# Side-chain substitutions in a minibinder for an NTF2 family protein

The target is a bacterial nuclear transport factor 2 (NTF2) family protein.

Target sequence: MNLAELEKRIARMEDIEAIKQLKARYCEICDDNHNPDRIASVFAPDGIWEGAGFGKAQGHEGIRELFRGFQKLISFSQHNVMNPIIEIDGDRATGVWYFLGPFTFHKDNADKWLALRYDDDYVKINGAWKYQHLRATVRLNGAR

Starting binder sequence: MTFEKLKKLVMAGMFPIVLQDPGMTSDELFEDVKDFMKKFHGNDYTEEKARKIHDAIEEQRAAQ

Modelled complex:
Amino acid sequence: MNLAELEKRIARMEDIEAIKQLKARYCEICDDNHNPDRIASVFAPDGIWEGAGFGKAQGHEGIRELFRGFQKLISFSQHNVMNPIIEIDGDRATGVWYFLGPFTFHKDNADKWLALRYDDDYVKINGAWKYQHLRATVRLNGAR
Amino acid sequence: MTFEKLKKLVMAGMFPIVLQDPGMTSDELFEDVKDFMKKFHGNDYTEEKARKIHDAIEEQRAAQ
């Protein structure tokens, strides 16, 4: 293996790790009371948040507004994501993830377990990976 | 901001709240719209605007 091949392999591993850190930061922001002041930082300027059963928003202002809605709806969440399959293609990438985590809703103080699948598109902008399109699909929504 | 932009934003923010409570009454929805707007869009809030946005949400959910 020559030096150029080694550098390419390391760059791919760094991109995969960076995308894992991006997803972790997204989860941490969500679990910070769905903080609308932080969520735009992980999205491209024209990025899309899409969740079947929750809503769809495009652009930083729309995504902040959607997260204001989540903030009023959800009093507690813990985003546990797992089993990523990440494919790198230059400055673009895709990721498939699974989620299992508890949520508490303000209305009834009702605790629910949520199982989701993420089908994410990522883009590298100025050396940093961002969400281009986050797609969450509800797999199971029920009581503890 | 313009009313059309305000309406688009508030409807987007209210969507998960409405979706997670299919039994929400019209009166409950109106109170929630007012509370949302007062908290996040207070500088643009009037009760007239809240009523118009509430009516748009009602129209949308009646069409589904």
């Amino acid at each position: 293996m020559n030096l150029a091949e080694l550098e390419k392999r390391i760059a791919r591993m760094e991109d995969i790790e960076a995308i894992k850190q991006l997803k972790a930061r997204y989860c941490e922001i969500c679990d910070d009371n769905h903080n609308p002041d932080r969520i735009a930082s992980v999205f491209a300027p024209d990025g899309i948040w899409e969740g079947a059963g929750f809503g769809k928003a495009q652009g930083h202002e729309g995504i902040r507004e959607l997260f204001r809605g989540f903030q009023k709806l959800i009093s507690f969440s813990q985003h546990n994501v797992m089993n990523p399959i990440i494919e790198i293609d230059g400055d673009r990438a895709t990721g498939v993830w699974y989620f299992l985590g508890p949520f508490t809703f303000h209305k009834d103080n009702a605790d629910k377990w949520l199982a989701l699948r993420y089908d994410d598109d990522y883009v590298k902008i100025n050396g940093a990976w961002k969400y281009q399109h986050l797609r969450a699909t509800v797999r199971l929504n029920g009581a503890r | 901001m313009t009313f059309e932009k305000l309406k688009k934003l508030v409807m987007a923010g209210m969507f998960p709240i409405v979706l997670q409570d299919p039994g929400m009454t019209s009166d409950e929805l109106f109170e929630d719209v007012k509370d949302f707007m007062k908290k996040f869009h207070g500088n643009d809030y009037t009760e007239e605007k809240a009523r118009k946005i509430h009516d748009a949400i009602e129209e949308q959910r009646a069409a589904q």

All structures and effects on binding described here are computed, and none has been checked by experiment.

## Contacts along the target's helix

Problem: In the starting design, Ile17 on the binder's first helix rests against target Lys72. Does I17S confer improved recognition of the target?

Solution: No, predicted recognition worsens. The variant has no reliable modeled placement, but serine is probably too small and polar to cover the lysine's hydrocarbon stem.

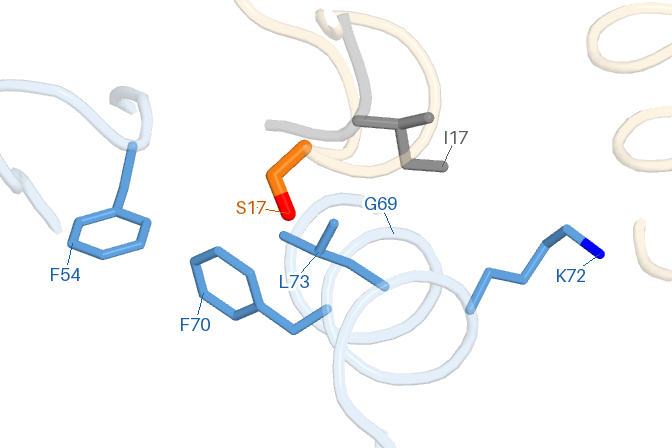
I17S near target Phe70, Lys72 and Leu73, with the old side chain gray, the new one orange and target residues blue. Each close-up shows one of several predicted models, with close polar atoms joined by dashes; the discussion ignores those that don't recur across predictions.

Problem: Phe36, on the binder's second helix, lies against target Glu65, Arg68 and Lys72. Would F36E strengthen how the binder grips the target?

Solution: No, it is predicted to weaken the grip, and the new contacts are uncertain. Glutamate could pair with the two basic residues, but losing the ring and bringing negative charge near Glu65 likely cost more.

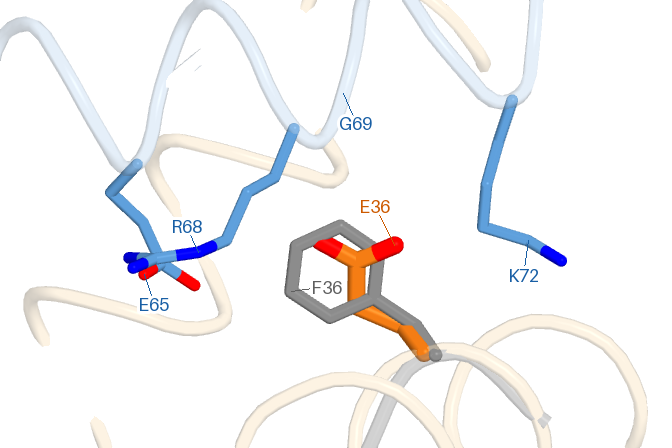
F36E beside target Glu65, Arg68 and Lys72.

Problem: On the binder's first helix, Leu9 touches target Glu61 and Glu65, while Pro16 nestles against target Leu66, Gly69 and Phe70. Is the L9N/P16F variant a stronger binder than the best design so far?

Solution: No, it is predicted to be weaker, with no dependable bound structure. Asparagine may give up nonpolar contact, or phenylalanine may crowd the proline's niche; the trial cannot separate the two.

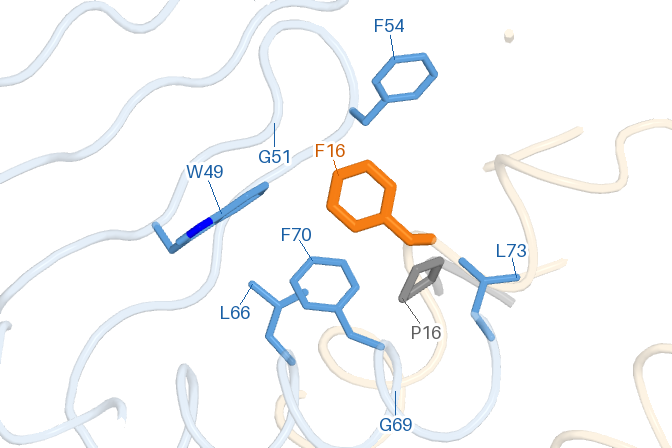
P16F among target Phe54, Leu66, Gly69 and Phe70.

Problem: Binder Phe40, on the second helix, leans on target Arg68 and Lys72, and the adjoining loop residue His41 touches and hydrogen-bonds to target Glu65. Can you tell whether F40Y/H41Y damages the interface?

Solution: Yes, predicted binding suffers, so the starting design stays. How the variant would sit is unclear, though either tyrosine might fit poorly, and the longer side chain at 41 could disrupt the hydrogen bond.

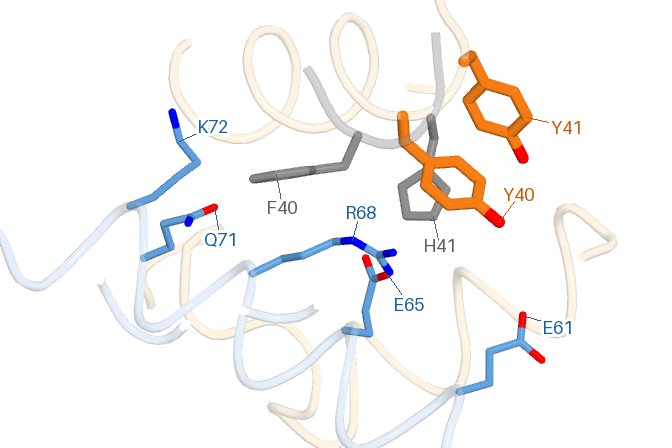
F40Y/H41Y near target Glu65, Arg68 and Lys72.

Problem: Binder Phe36 meets target Glu65, Arg68 and Lys72 with a nonpolar ring. Does F36Y weaken the interaction between binder and target?

Solution: No, the predicted interaction tightens greatly, and this becomes the best design so far. Tyr36 keeps the ring's contacts and adds hydrogen bonds to both the side chain and backbone of Glu65. Binder Pro16 also gains contact with target Phe54. Unlike glutamate, tyrosine supplies a polar group without sacrificing the ring, which likely explains the difference.

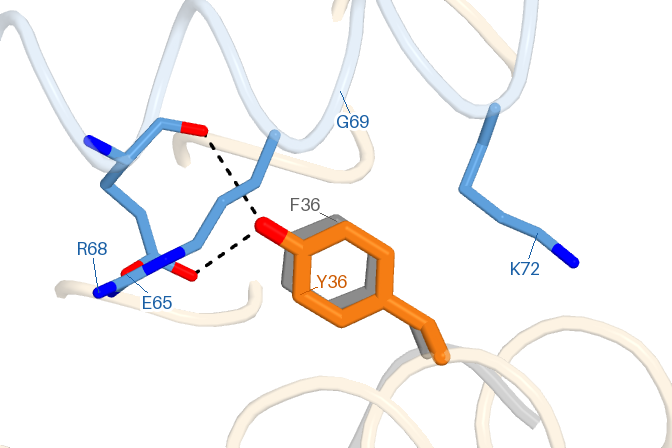
F36Y beside target Glu65, Arg68 and Lys72.

## Charged side chains around the target's helix

Problem: Lys5, early in the binder's first helix, forms a salt bridge with target Glu61. Does K5E improve recognition of the target?

Solution: No, predicted recognition is far worse than for the F36Y design, and no convincing complex emerges. Reversing the charge presumably turns attraction to Glu61 into repulsion.

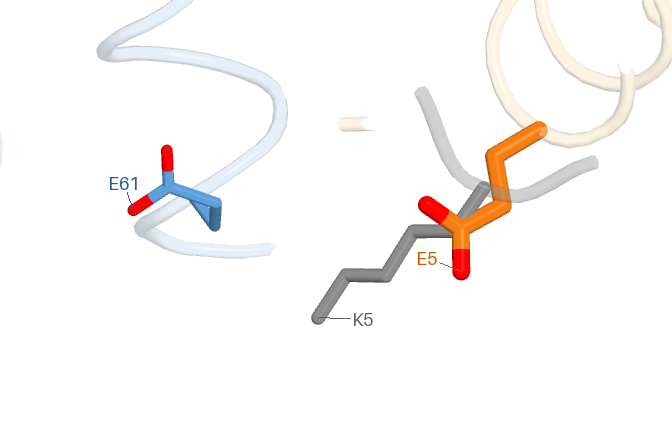
K5E with target Glu61.

Problem: On the binder's second helix, Asp35 only grazes target Lys72, while Phe40 now contacts target Arg68 and Gln71. Would D35W/F40W strengthen the binder's grip?

Solution: No, the computed grip weakens sharply, leaving the binder's position uncertain. Tryptophan may be too bulky at 40, and removing Asp35 takes negative charge away from a basic patch. Either substitution could be responsible.

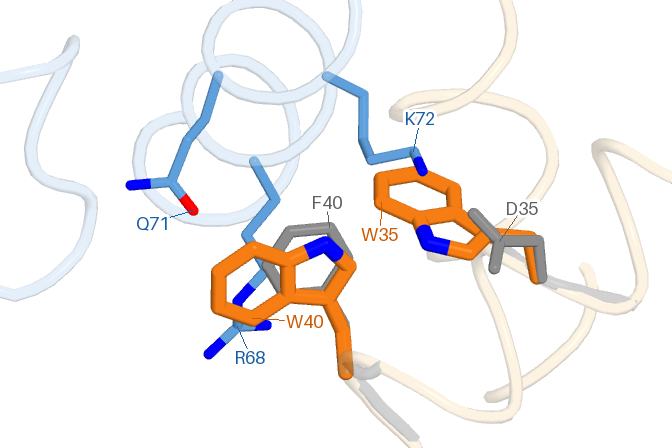
D35W/F40W near target Arg68, Gln71 and Lys72.

## The first helix and the surface around target Phe54

Problem: Binder Pro16 sits against target Phe54, Leu66, Gly69 and Phe70. One turn along, Gln20 touches target Leu73 and hydrogen-bonds to the backbone of target Gly53. Is P16T/Q20K a stronger binder than the best design so far?

Solution: No, it is predicted to be much weaker, and its contacts cannot be assigned. Threonine may fit the nonpolar niche poorly, or lysine may fail to reproduce the amide's hydrogen bond.

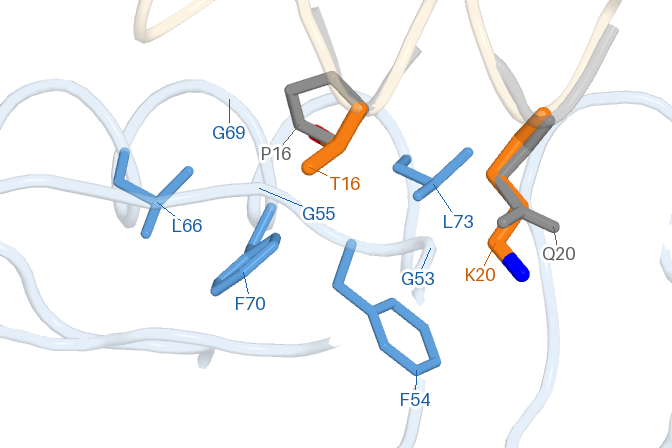
P16T/Q20K among target Gly53, Phe54, Leu66, Phe70 and Leu73.

Problem: Binder Leu9 lies across target Glu61 and Glu65. Can you tell whether L9F damages the interface?

Solution: Yes, binding is expected to suffer. Phe9 touches the same two glutamates, so the contacts alone do not explain the loss. A rigid ring may simply fit less comfortably than leucine.

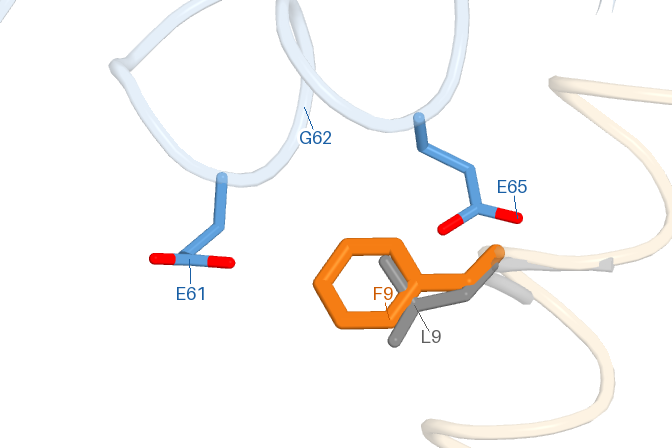
L9F beside target Glu61, Gly62 and Glu65.

Problem: Binder Gln20 reaches the target's Gly53 backbone and Leu73, while binder Phe40 covers target Arg68 and Gln71. Does Q20Y/F40N weaken the interaction?

Solution: Yes, the predicted interaction weakens greatly, with no trustworthy bound arrangement. A ring replaces a hydrogen-bonding amide and an amide replaces a ring, so either site, or both, may lose the chemistry that suits it.

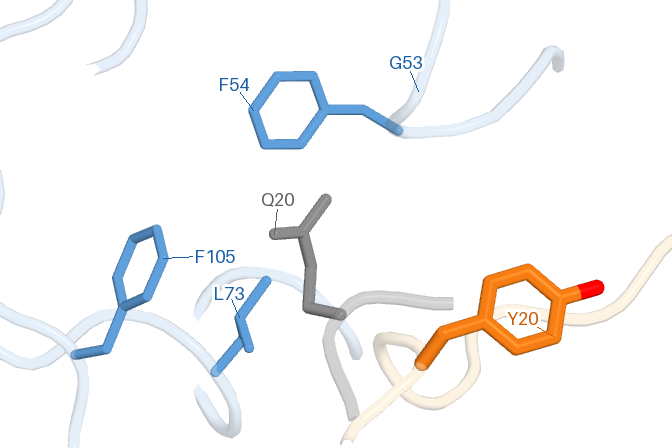
Q20Y near target Gly53, Phe54, Leu73 and Phe105.

Problem: Phe15, on the binder's first helix, lies over target strand residues Phe54 and Gly55. Does F15Y confer improved recognition?

Solution: No; predicted recognition is about the same, and Phe15 stays. Tyr15 touches the same residues, and its hydroxyl apparently finds no partner.

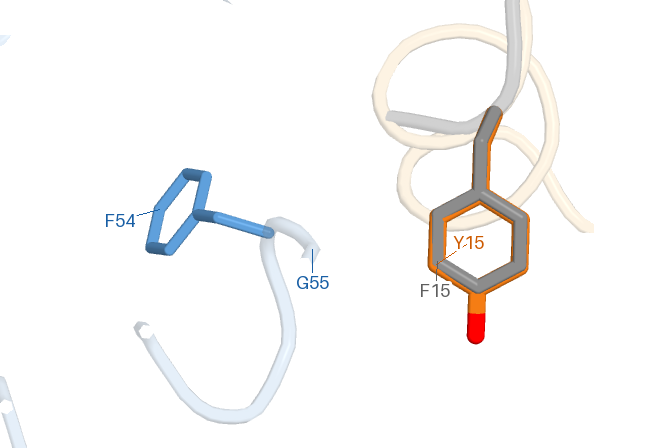
F15Y beside target Phe54 and Gly55.

## Where the second helix meets its loop

Problem: Binder Phe40 presses against target Arg68 and Gln71. Would F40Q strengthen the binder's hold on the target?

Solution: No, the predicted hold is far weaker. The variant cannot be placed with confidence, but this single substitution isolates position 40. A flat nonpolar ring probably covers the stems of these long target side chains better than a flexible amide does.

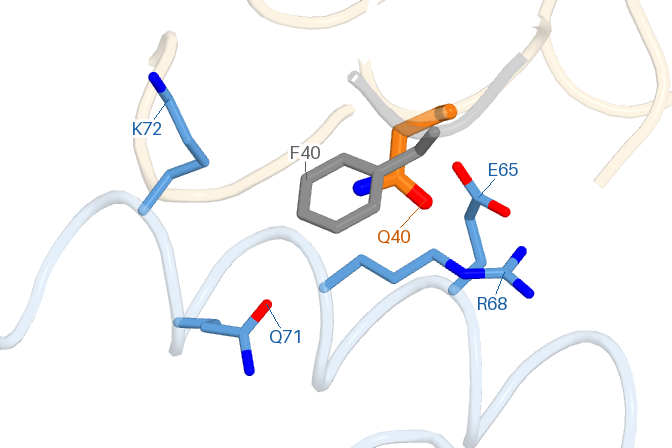
F40Q near target Arg68, Gln71 and Lys72.

Problem: From the binder's loop, His41 hydrogen-bonds to target Glu65. Is the H41K variant a stronger binder than the best design so far?

Solution: No, it is computed to be far weaker, without a well-defined binding mode. Lysine's charge complements glutamate, so the loss suggests that histidine's shape and hydrogen-bond geometry matter more here.

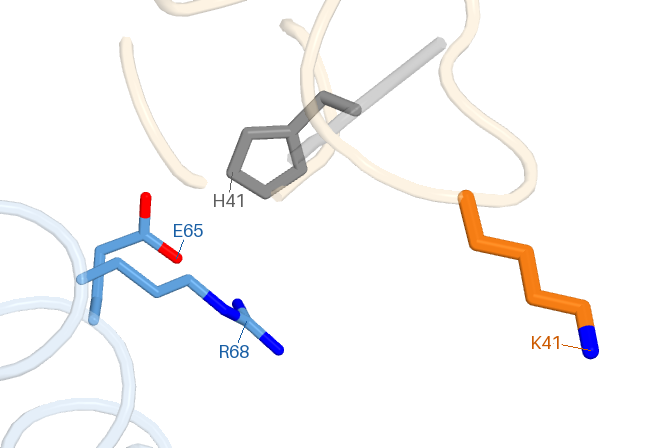
H41K beside target Glu65 and Arg68.

## The target's strand and neighboring helix

Problem: In the F36Y design, binder Phe15 still rests on target Phe54 and Gly55. Can you tell whether F15Q damages the interface?

Solution: No, it is predicted to benefit binding, and F15Q is carried forward. Gln15 keeps the Gly55 contact and hydrogen-bonds to the backbone of target Lys56. Elsewhere, binder Gln20 picks up target Phe54, while binder Asp21 loses its packing against target Lys107. The amide likely satisfies a backbone group on the strand that neither aromatic side chain engages.

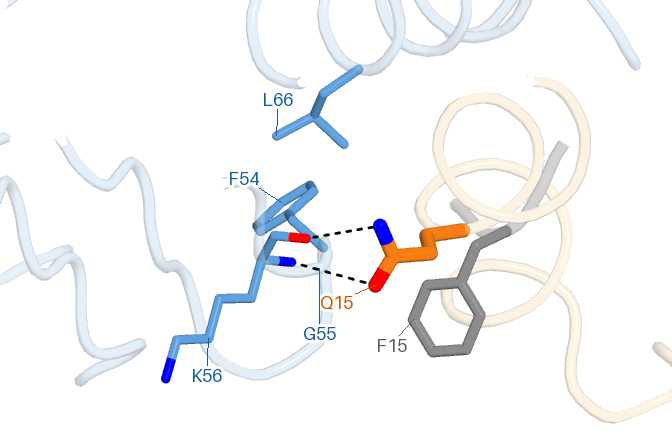
F15Q near target Phe54, Gly55 and Lys56.

Problem: Binder Gln15 now touches target Gly55 and bonds to the Lys56 backbone. Does Q15I weaken the interaction?

Solution: Yes, the modeled interaction weakens greatly, so Gln15 stays. Ile15 merely brushes target Phe54 and Gly55. It appears to offer neither glutamine's hydrogen bond nor the broad contact of a ring.

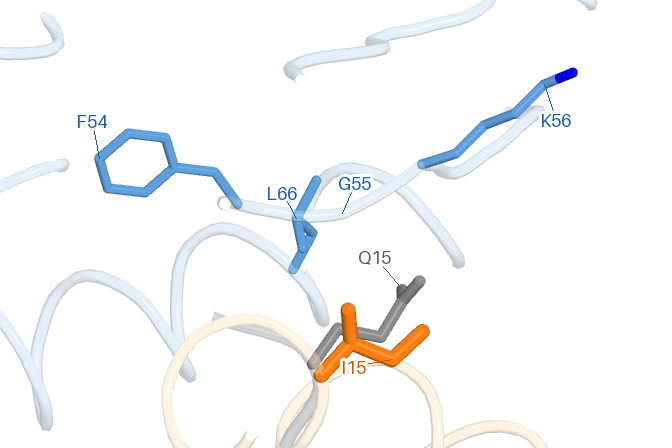
Q15I near target Phe54, Gly55 and Lys56.

Problem: Ala12, on the binder's first helix, hardly reaches target Glu65 and Leu66, and Lys39, on its second, makes no consistent target contact. Does A12I/K39D confer improved recognition?

Solution: Yes, predicted recognition improves, and both substitutions are kept. Ile12 fits against target Gly62, Glu65 and Leu66, and Asp39 forms a salt bridge with target Lys72. Filling a gap and pairing a charge are both plausible gains, but neither is tested alone.

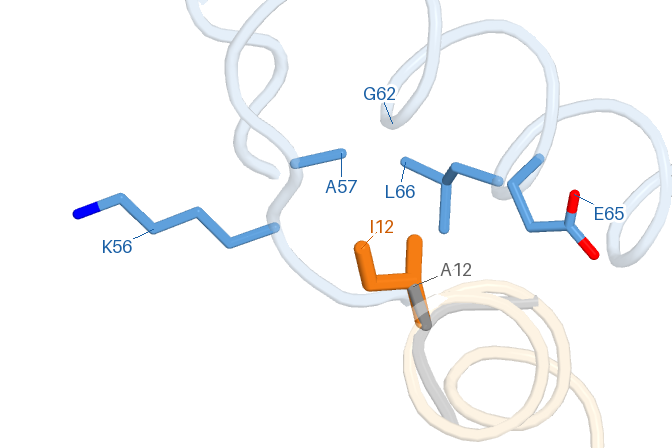
A12I among target Gly62, Glu65 and Leu66.

## The interface as a whole

The best design overall is A12I/F15Q/F36Y/K39D, which is predicted to bind far better than the starting design and has a confidently modeled interface.

Final binder sequence: MTFEKLKKLVMIGMQPIVLQDPGMTSDELFEDVKDYMKDFHGNDYTEEKARKIHDAIEEQRAAQ

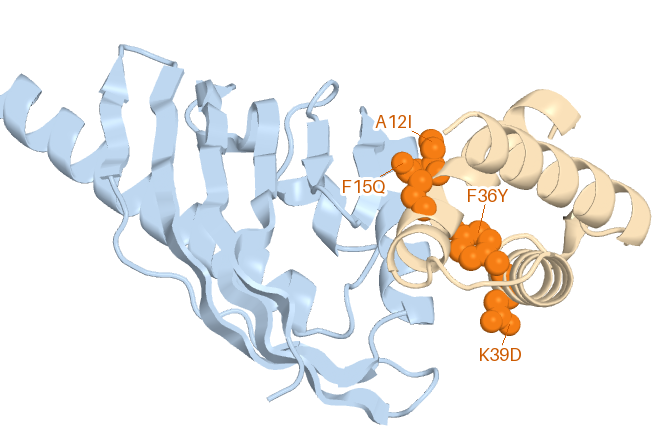
The final complex, with the target pale blue, the binder pale orange and the side chains that differ from the start as orange spheres.

Along the target's helix, the predictions favor nonpolar surface combined with well-placed polar groups. Binder Tyr36 is the clearest example, covering target Arg68 and Lys72 while hydrogen-bonding to Glu65. Around it, they favor the binder's nonpolar Leu9, Ile17 and Phe40, its His41 as another partner for target Glu65, and its positive Lys5 opposite target Glu61. A larger aliphatic residue at binder position 12 and an acid at 39 are favored as a pair.

Toward the target's strand, the predictions favor amides that reach backbone groups: binder Gln15 for target Lys56, and binder Gln20 for the nearby loop residue Gly53. The binder's compact Pro16 sits between the target's strand and helix. The case for Pro16 and Gln20 is less direct, since each is changed only alongside another residue.

The same predictions argue against negative charge at binder positions 5 and 36, serine at 17, glutamine at 40, phenylalanine at 9 and isoleucine at 15. They also disfavor lysine at 41, where a complementary charge alone does not appear to be enough.